# Side-chain swaps in an antibody against an ABM domain protein

The target, an ABM domain-containing protein from a Rhodobiaceae bacterium: MSQLVKGERIMAFTFIARMKIHPEKRDTFVEACQELEKATLENEEGCLYYKFYKLRDENSYAVIESFENEELDEAHQQTQHFKDIVPKLMECLDGTYVREFLDPLDS

The starting antibody Fv: VH: EVQLVESGGGLVQPGGSLRLSCAASEFTISDYAMSWVRQAPGKGLEWVSVIRRDGKTLYADSVKGRFTISRDNSKNTLYLQMNSLRAEDTGVYYCARVRRYAFDYWGQGTLVTVSS VL: DIQMTQSPSSLSASVGDRVTITCQASQDIYGRVNWYQQKPGKAPKLLIFDLINLQTGVPSRFSASGSGTDFTFTISSLQPEDIATYYCHQIRGFISTFGQGTRLEIK

Folding the sequences together gives this model.
Amino acid sequence: MSQLVKGERIMAFTFIARMKIHPEKRDTFVEACQELEKATLENEEGCLYYKFYKLRDENSYAVIESFENEELDEAHQQTQHFKDIVPKLMECLDGTYVREFLDPLDS
Amino acid sequence: EVQLVESGGGLVQPGGSLRLSCAASEFTISDYAMSWVRQAPGKGLEWVSVIRRDGKTLYADSVKGRFTISRDNSKNTLYLQMNSLRAEDTGVYYCARVRRYAFDYWGQGTLVTVSS
Amino acid sequence: DIQMTQSPSSLSASVGDRVTITCQASQDIYGRVNWYQQKPGKAPKLLIFDLINLQTGVPSRFSASGSGTDFTFTISSLQPEDIATYYCHQIRGFISTFGQGTRLEIK
Repeated sequence: MSQLVKGERIMAFTFIARMKIHPEKRDTFVEACQELEKATLENEEGCLYYKFYKLRDENSYAVIESFENEELDEAHQQTQHFKDIVPKLMECLDGTYVREFLDPLDS
Repeated sequence: EVQLVESGGGLVQPGGSLRLSCAASEFTISDYAMSWVRQAPGKGLEWVSVIRRDGKTLYADSVKGRFTISRDNSKNTLYLQMNSLRAEDTGVYYCARVRRYAFDYWGQGTLVTVSS
Repeated sequence: DIQMTQSPSSLSASVGDRVTITCQASQDIYGRVNWYQQKPGKAPKLLIFDLINLQTGVPSRFSASGSGTDFTFTISSLQPEDIATYYCHQIRGFISTFGQGTRLEIK
């Protein structure tokens, strides 16, 4: 949630990332996603939103991530749970992992 | 429009010191990580230093212990204090704003020449 | 430190040609690669950030792709104003490295 501080707006660091997976790795992928969601939300106070979604296209998924700022997103990538889980998740991908940045409508 | 304007470059002898400034307009400098990048004549881009939004500073190995990045939020200005200058520090120094893990705006650069 | 190896170092092409420049990272950068254009005597200009995202005002003939450690920058139809040196860049941990640059000339 955006909030003004000293008349300035605090801008969250938010993106959606889309993924295709190898179909035979679906169960491994979903389990890794669920583990990462849980660990991130439980252990990272600066995380505003972190959730994986199934897309309508076959073997396609997305994650929406939001952190209070860019530095907290960088810190997320340095956590032990990120290092433990993300390699397993990335091994399931079929092709490109891409991120699209999102701005609040009032920006 | 967002602008970054570097100043303070010049000719200096090896072992000397120089302070570069980068004045920002149309955005609040403390809301972003800010970086210095240099370019020797005819050469590629070389990262020098960054100051993060939270105030943490990081430096390239080639400048550690000699250069200090800082900012003055009341003046909306980024600084690079350069001590113990060497001939290999010669180049154009750019300041840049970090947004979304990229340098989205750059200043015009200021030339630093280190020669005896 | 993460090395960015860019190729070719120089390239000559005709107006209308498809131009491709590659960049290889020495370590996983999770797709966080950026591309800059620098014209003679000018500051660099951001074209593409975080793998695929086109900076505002940048023509659609510029694109990029890649995964893992291998990244590609493409100009779909070269224009005379595209004469420049192009750099790839990564900033993992807020520690930046650039590729060596690719000087692009018109035949």

The site spanned a helical stretch rich in acids (E70, E71, D73, E74) and neighboring strands bearing F13, V98, R99 and F101. Antibody residues are marked VH or VL and numbered sequentially along each chain; unmarked residues are the target's. All structures and binding effects here were computed, not measured. Each variant was built on and compared with the working design, the best so far.

1. VH R100H replaced a CDR-H3 arginine that lay against F13 and F101, formed a salt bridge with D103 and made a backbone hydrogen bond to E70. With this swap, the model suggested, the binder may well bind more avidly, and it became the working design. Histidine kept only the F101 contact, while VL L51 picked up T96. Those contacts do not explain the gain, but the salt bridge appeared dispensable.

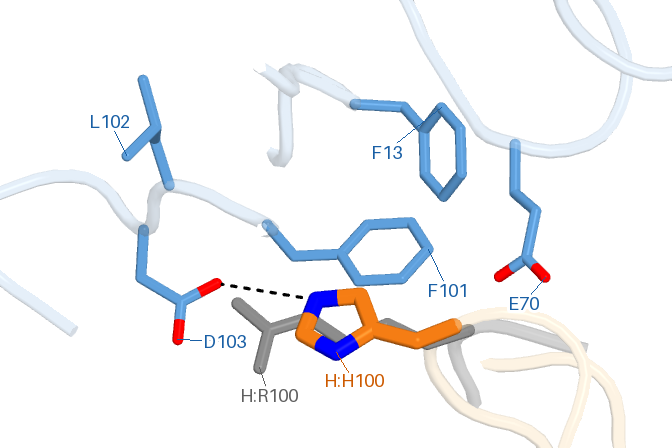
VH R100H near target F13, E70, F101 and D103, with the old side chain gray, the new one orange and target residues blue. Here and below, any dashes link polar atoms that lie close in one sampled model; the text follows the consensus of the predictions, so the two can differ.

2. VH D31S, VH D54K and VL G93T came together. VH D31 had touched M11, VH D54 sat near the like-charged E71, and VL G93 made a backbone hydrogen bond to E74. Introducing them was predicted to lower binding sharply. Serine lost M11, lysine only grazed N69 and E71, and threonine kept the backbone bond. Reversing the charge near E71 produced no salt bridge, though no single swap can be blamed.

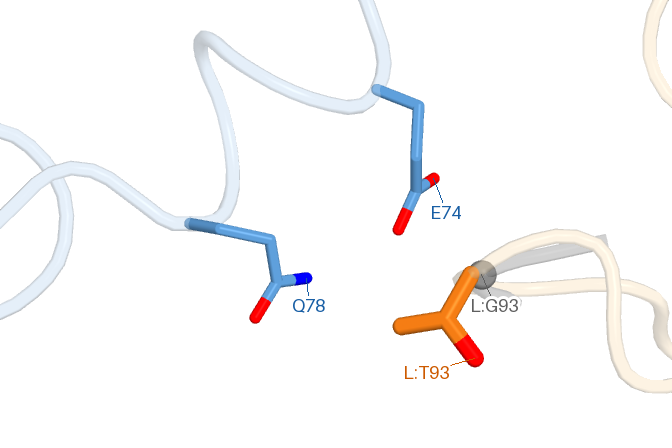
VL G93T beside target E74 and Q78.

3. VL F94M changed a CDR-L3 ring that rested against E70, E71 and E74. Adding it should, by the model, make binding weaker. Methionine only brushed E70 and E74. A broad, rigid ring probably covers the carbon stems of these glutamates better than a flexible chain does.

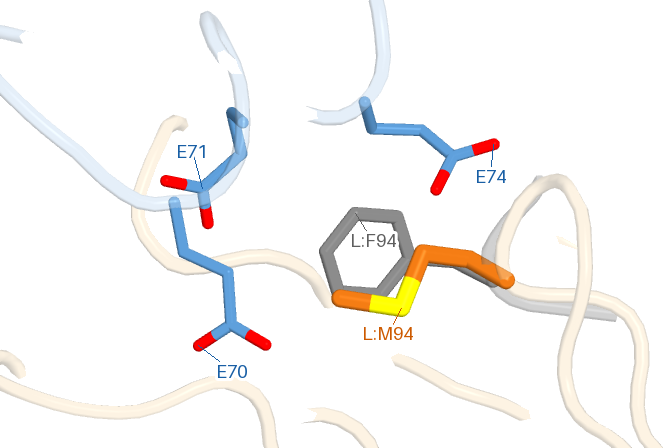
VL F94M with target E70, E71 and E74.

4. VL G31I and VL I52V altered a CDR-L1 glycine that skimmed R99 and a CDR-L2 isoleucine touching V98. Predicted binding after the pair: reduced. Valine still met V98, and the new isoleucine reached Y97 and R99. However, VL Y30 lost its backbone hydrogen bond to R99, VL R32 its salt bridge with D73, and VH Y101 its hydrogen bond to Q77. These losses may have outweighed the new packing.

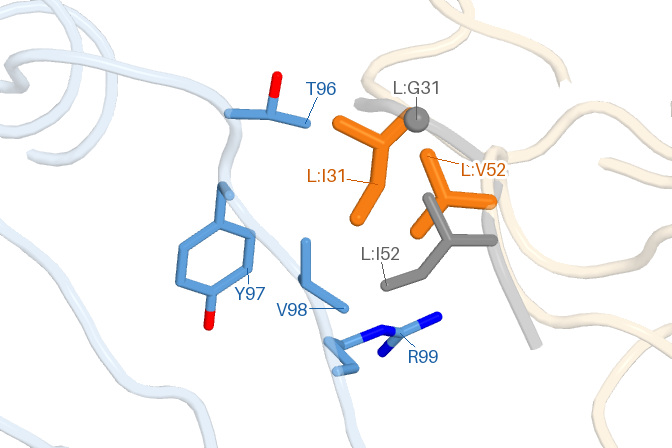
VL G31I and VL I52V along target T96, Y97, V98 and R99.

5. VH D31G, VH Y101R and VL L51M replaced residues touching M11, the acidic helix and T96, respectively. VH Y101 had nestled against F13, E70 and D73, with hydrogen bonds to E70, D73, E74 and Q77. Due to these swaps, the modelled interaction was badly undermined. The antibody could not be placed with confidence, so new contacts were unknown. Losing the well-connected tyrosine is a plausible cause, but it was not isolated.

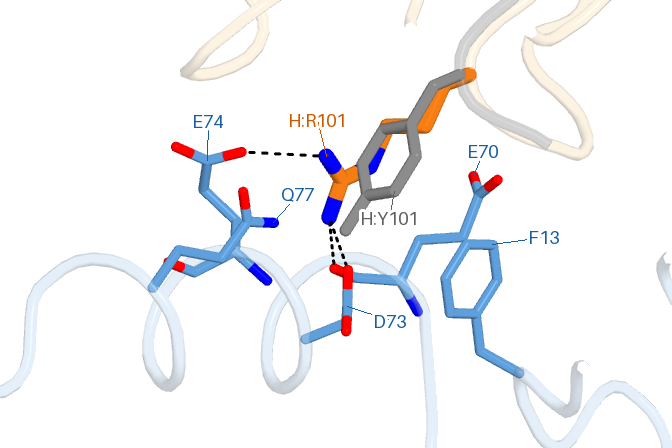
VH Y101R among target F13, E70, D73, E74 and Q77.

6. VH T28P, VH Y32R and VL R92P targeted the interface's fringe. VH T28 had no lasting contact, VH Y32 grazed M11, and VL R92 grazed E74, Q77 and Q78. With all three, the binder was predicted to bind less avidly. Neither new VH residue engaged the target, and VL P92 only skimmed E74. With so little contact at stake, the prolines may have acted by constraining the loops.

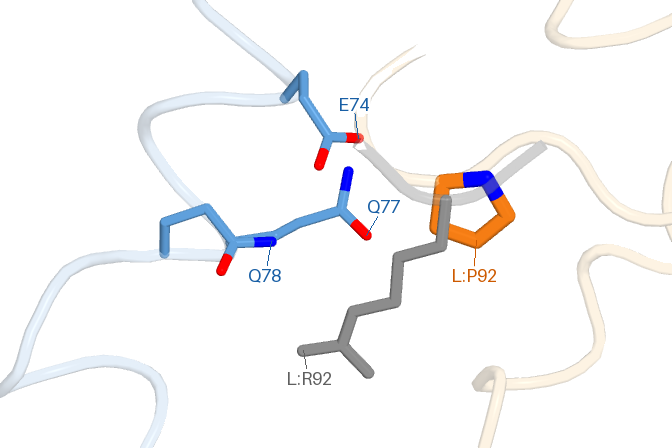
VL R92P near target E74, Q77 and Q78.

7. VH V98I and VL G31I enlarged residues that lightly touched E70 and R99, respectively. Introducing them was expected to lower binding. VH I98 remained marginal, while VL I31 and VL Y30 met Y97. The VL Y30 bond to R99 and the VL R32 bridge to D73 vanished again, suggesting that CDR-L1 had shifted.

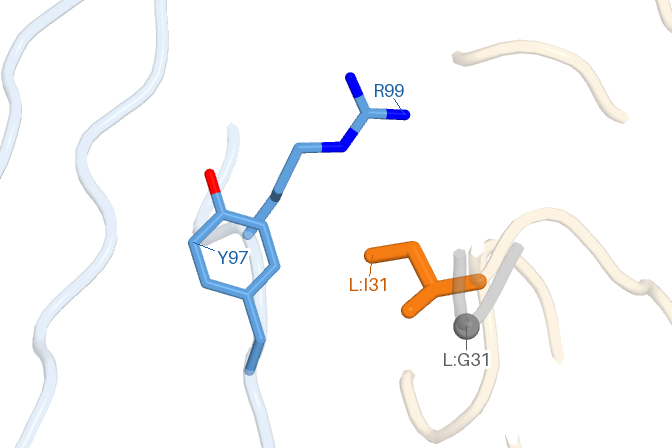
VL G31I beside target Y97 and R99.

8. VL G31I was next tried alone, replacing the glycine that skimmed R99. Adding it should make binding much weaker, according to the model. Contact with Y97 appeared, but the same polar links to R99, D73 and Q77 disappeared as in variant 4. In this background, the bulky side chain seemed to cost more than its packing returned.

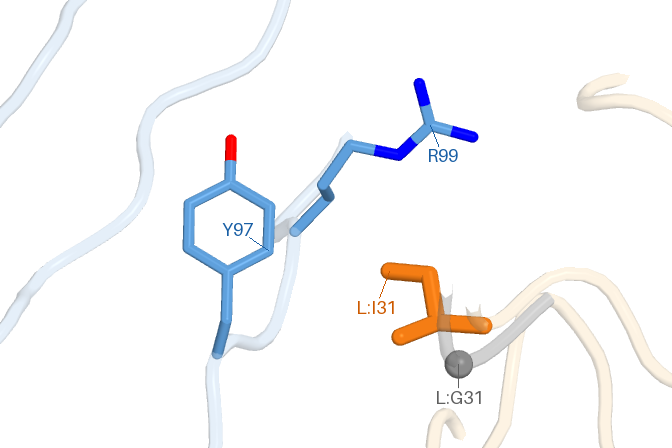
VL G31I on its own, with target Y97 and R99.

9. VH H100N exchanged the histidine resting against F101. Predicted binding after the swap: about unchanged, so histidine stayed. Asparagine kept F101 and restored the backbone hydrogen bond to E70. VH R52 gained a salt bridge with E71, while VL L51 lost T96. A modest polar side chain seemed sufficient at VH 100, ring or no ring.

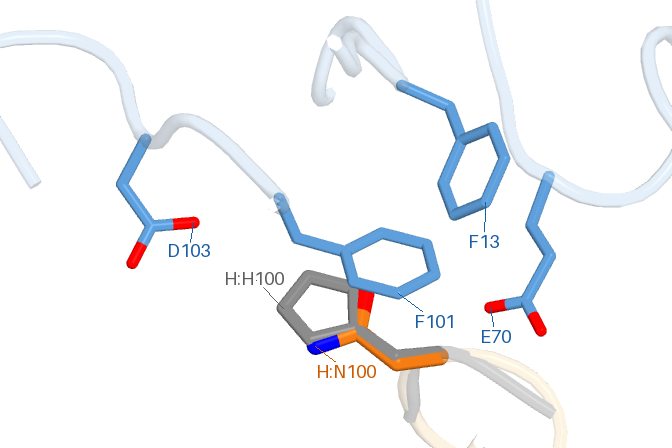
VH H100N near target F13, E70, F101 and D103.

10. VH Y101L and VL F94L replaced both the tyrosine wedged between F13 and the acidic helix and the phenylalanine over E70, E71 and E74. Due to the pair, the computed interaction was severely undermined. VH L101 held only E70, and VL L94 only E71, despite some new contacts elsewhere. Leucine has neither a ring's breadth nor a hydroxyl, which probably mattered here.

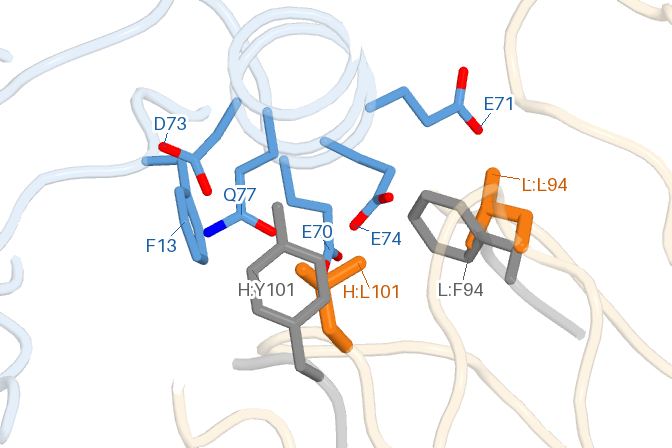
VH Y101L and VL F94L with target F13, E70, E71, D73, E74 and Q77.

11. VL I29L and VL I52V changed a CDR-L1 residue with no consistent target contact and the isoleucine touching V98. With both, the binder may well bind more avidly, the model indicated, and this became the working design. Leucine stayed off the target and valine kept V98. The contacts offer no explanation, and neither swap can take the credit alone.

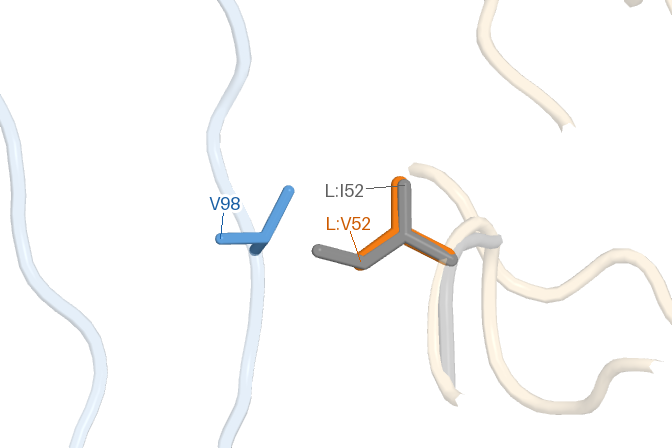
VL I52V beside target V98.

12. VL N53T replaced a CDR-L2 asparagine that hydrogen-bonded to the backbone of R99. Introducing it was predicted to lower binding. Threonine only brushed R99, although VL D50 gained packing there. The shorter, branched side chain probably could not reach the strand's backbone as the amide had.

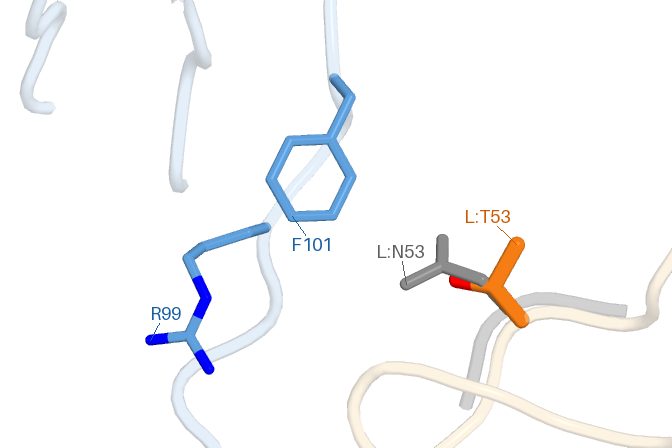
VL N53T near target R99 and F101.

13. VH V98Y and VL D50T replaced a valine grazing E70 and an aspartate that bridged to R99 and touched F101. Adding them should make predicted binding little different, and the working design stood. Threonine lay against R99 and F101 without the salt bridge. VH Y98 met E70, while VH Y101 left E70 for R99 and F101. New packing may have offset the lost polar bonds.

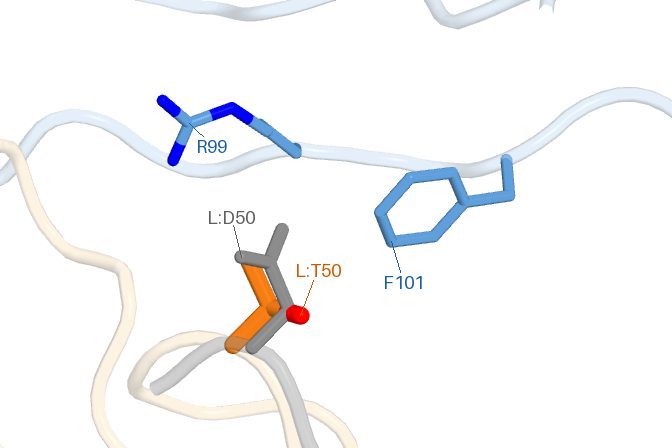
VL D50T with target R99 and F101.

14. VL D50E and VL R92H lengthened the acid paired with R99 and replaced the arginine skimming E74, Q77 and Q78. Predicted binding after these swaps: greatly reduced. Glutamate kept the salt bridge and histidine remained peripheral, but the VL Y30 bond to R99 and the VL R32 bridge to D73 were lost. The longer acid may have disturbed its neighbors, though the histidine could also be responsible.

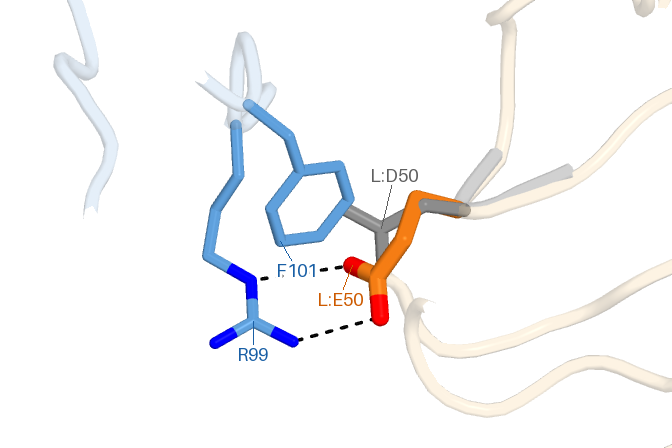
VL D50E with target R99 and F101.

15. VH R99M, VL F49L and VL G93F changed the salt-bridge partner of D103, a framework ring touching F101, and the glycine bonded to E74. Due to the trio, the modelled interaction was heavily undermined. Methionine only grazed E70 and D103, while leucine kept F101. VL F93 lay against E74 and Q78, but its backbone bond was gone, as was the VH Y101 bond to E74. Greasy contacts seemed a poor exchange for these polar ones.

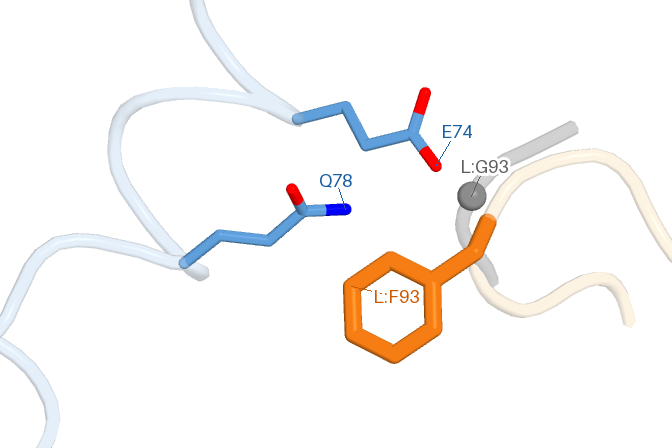
VL G93F beside target E74 and Q78.

16. VH I29F, VH V98I and VL G31I changed a CDR-H1 residue away from the target and the residues skimming E70 and R99. With these, the binder was predicted to bind more avidly, and they joined the working design. VH F29 stayed off the target, VH I98 remained marginal, and VL I31 met Y97 and R99. The familiar links to R99, D73 and Q77 broke, but VL R32 found a salt bridge with E74 and VH H100 reached F13. Since variant 7 shared two of these swaps, VH I29F or the inherited VL I29L and VL I52V may have helped accommodate the isoleucine.

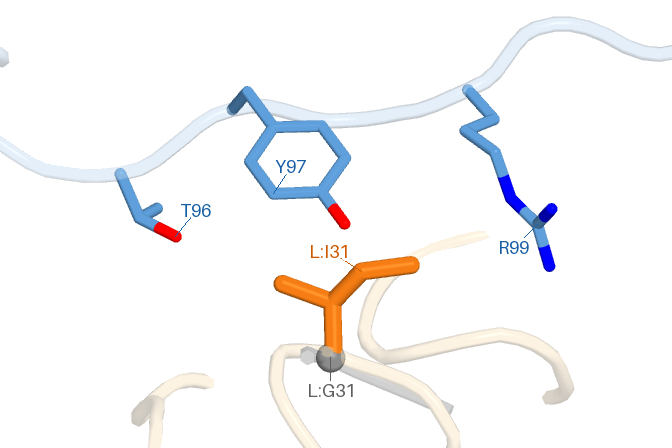
VL G31I near target T96, Y97 and R99.

17. VL Y30V, VL R92A and VL F94L shrank a tyrosine against V86 and M90, the arginine grazing E74, Q77 and Q78, and the ring over E71 and E74. Introducing them was expected to lower binding steeply. All three replacements made only glancing contacts, and VL I31 lost Y97 and R99, although VH Y101 regained Q77. The smaller side chains probably left too much surface uncovered.

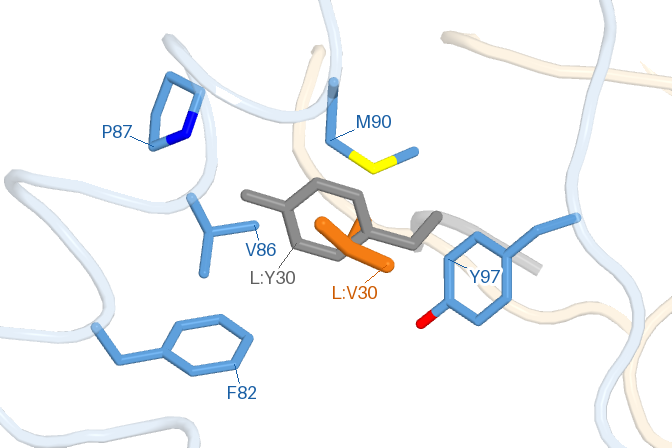
VL Y30V with target F82, V86, P87, M90 and Y97.

The best design was variant 16, carrying VH I29F, V98I and R100H and VL I29L, G31I and I52V. It had a confidently modelled interface and was predicted to bind far better than the start.

Its sequence: VH: EVQLVESGGGLVQPGGSLRLSCAASEFTFSDYAMSWVRQAPGKGLEWVSVIRRDGKTLYADSVKGRFTISRDNSKNTLYLQMNSLRAEDTGVYYCARIRHYAFDYWGQGTLVTVSS VL: DIQMTQSPSSLSASVGDRVTITCQASQDLYIRVNWYQQKPGKAPKLLIFDLVNLQTGVPSRFSASGSGTDFTFTISSLQPEDIATYYCHQIRGFISTFGQGTRLEIK

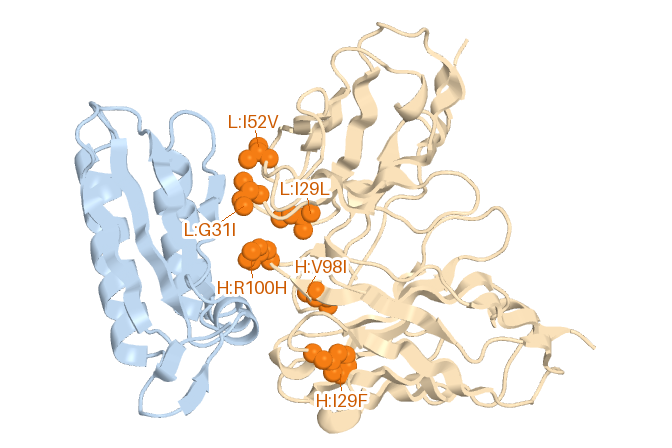
The whole final complex, with the target pale blue, the binder pale orange and side chains that differ from the start as orange spheres.

The predictions favor aromatic cover for the target's helices: tyrosine at VH 101 between F13 and the acids, phenylalanine at VL 94 over E71 and E74, and tyrosine at VL 30 against V86 and M90. Of these, only VL 94 was tested alone. Along the strands, they favor asparagine at VL 53 for the R99 backbone, a small hydrophobe at VL 52 for V98, and histidine or asparagine at VH 100 beside F101.

Arginine at VH 99 for D103, glycine at VL 93 for E74 and a short side chain at VL 50 look worth keeping, though that evidence came from combined swaps. Isoleucine at VL 31 was favored only in the right company. The predictions argue against shrinking the aromatic anchors, and against adding bulk that breaks polar bonds without replacing them.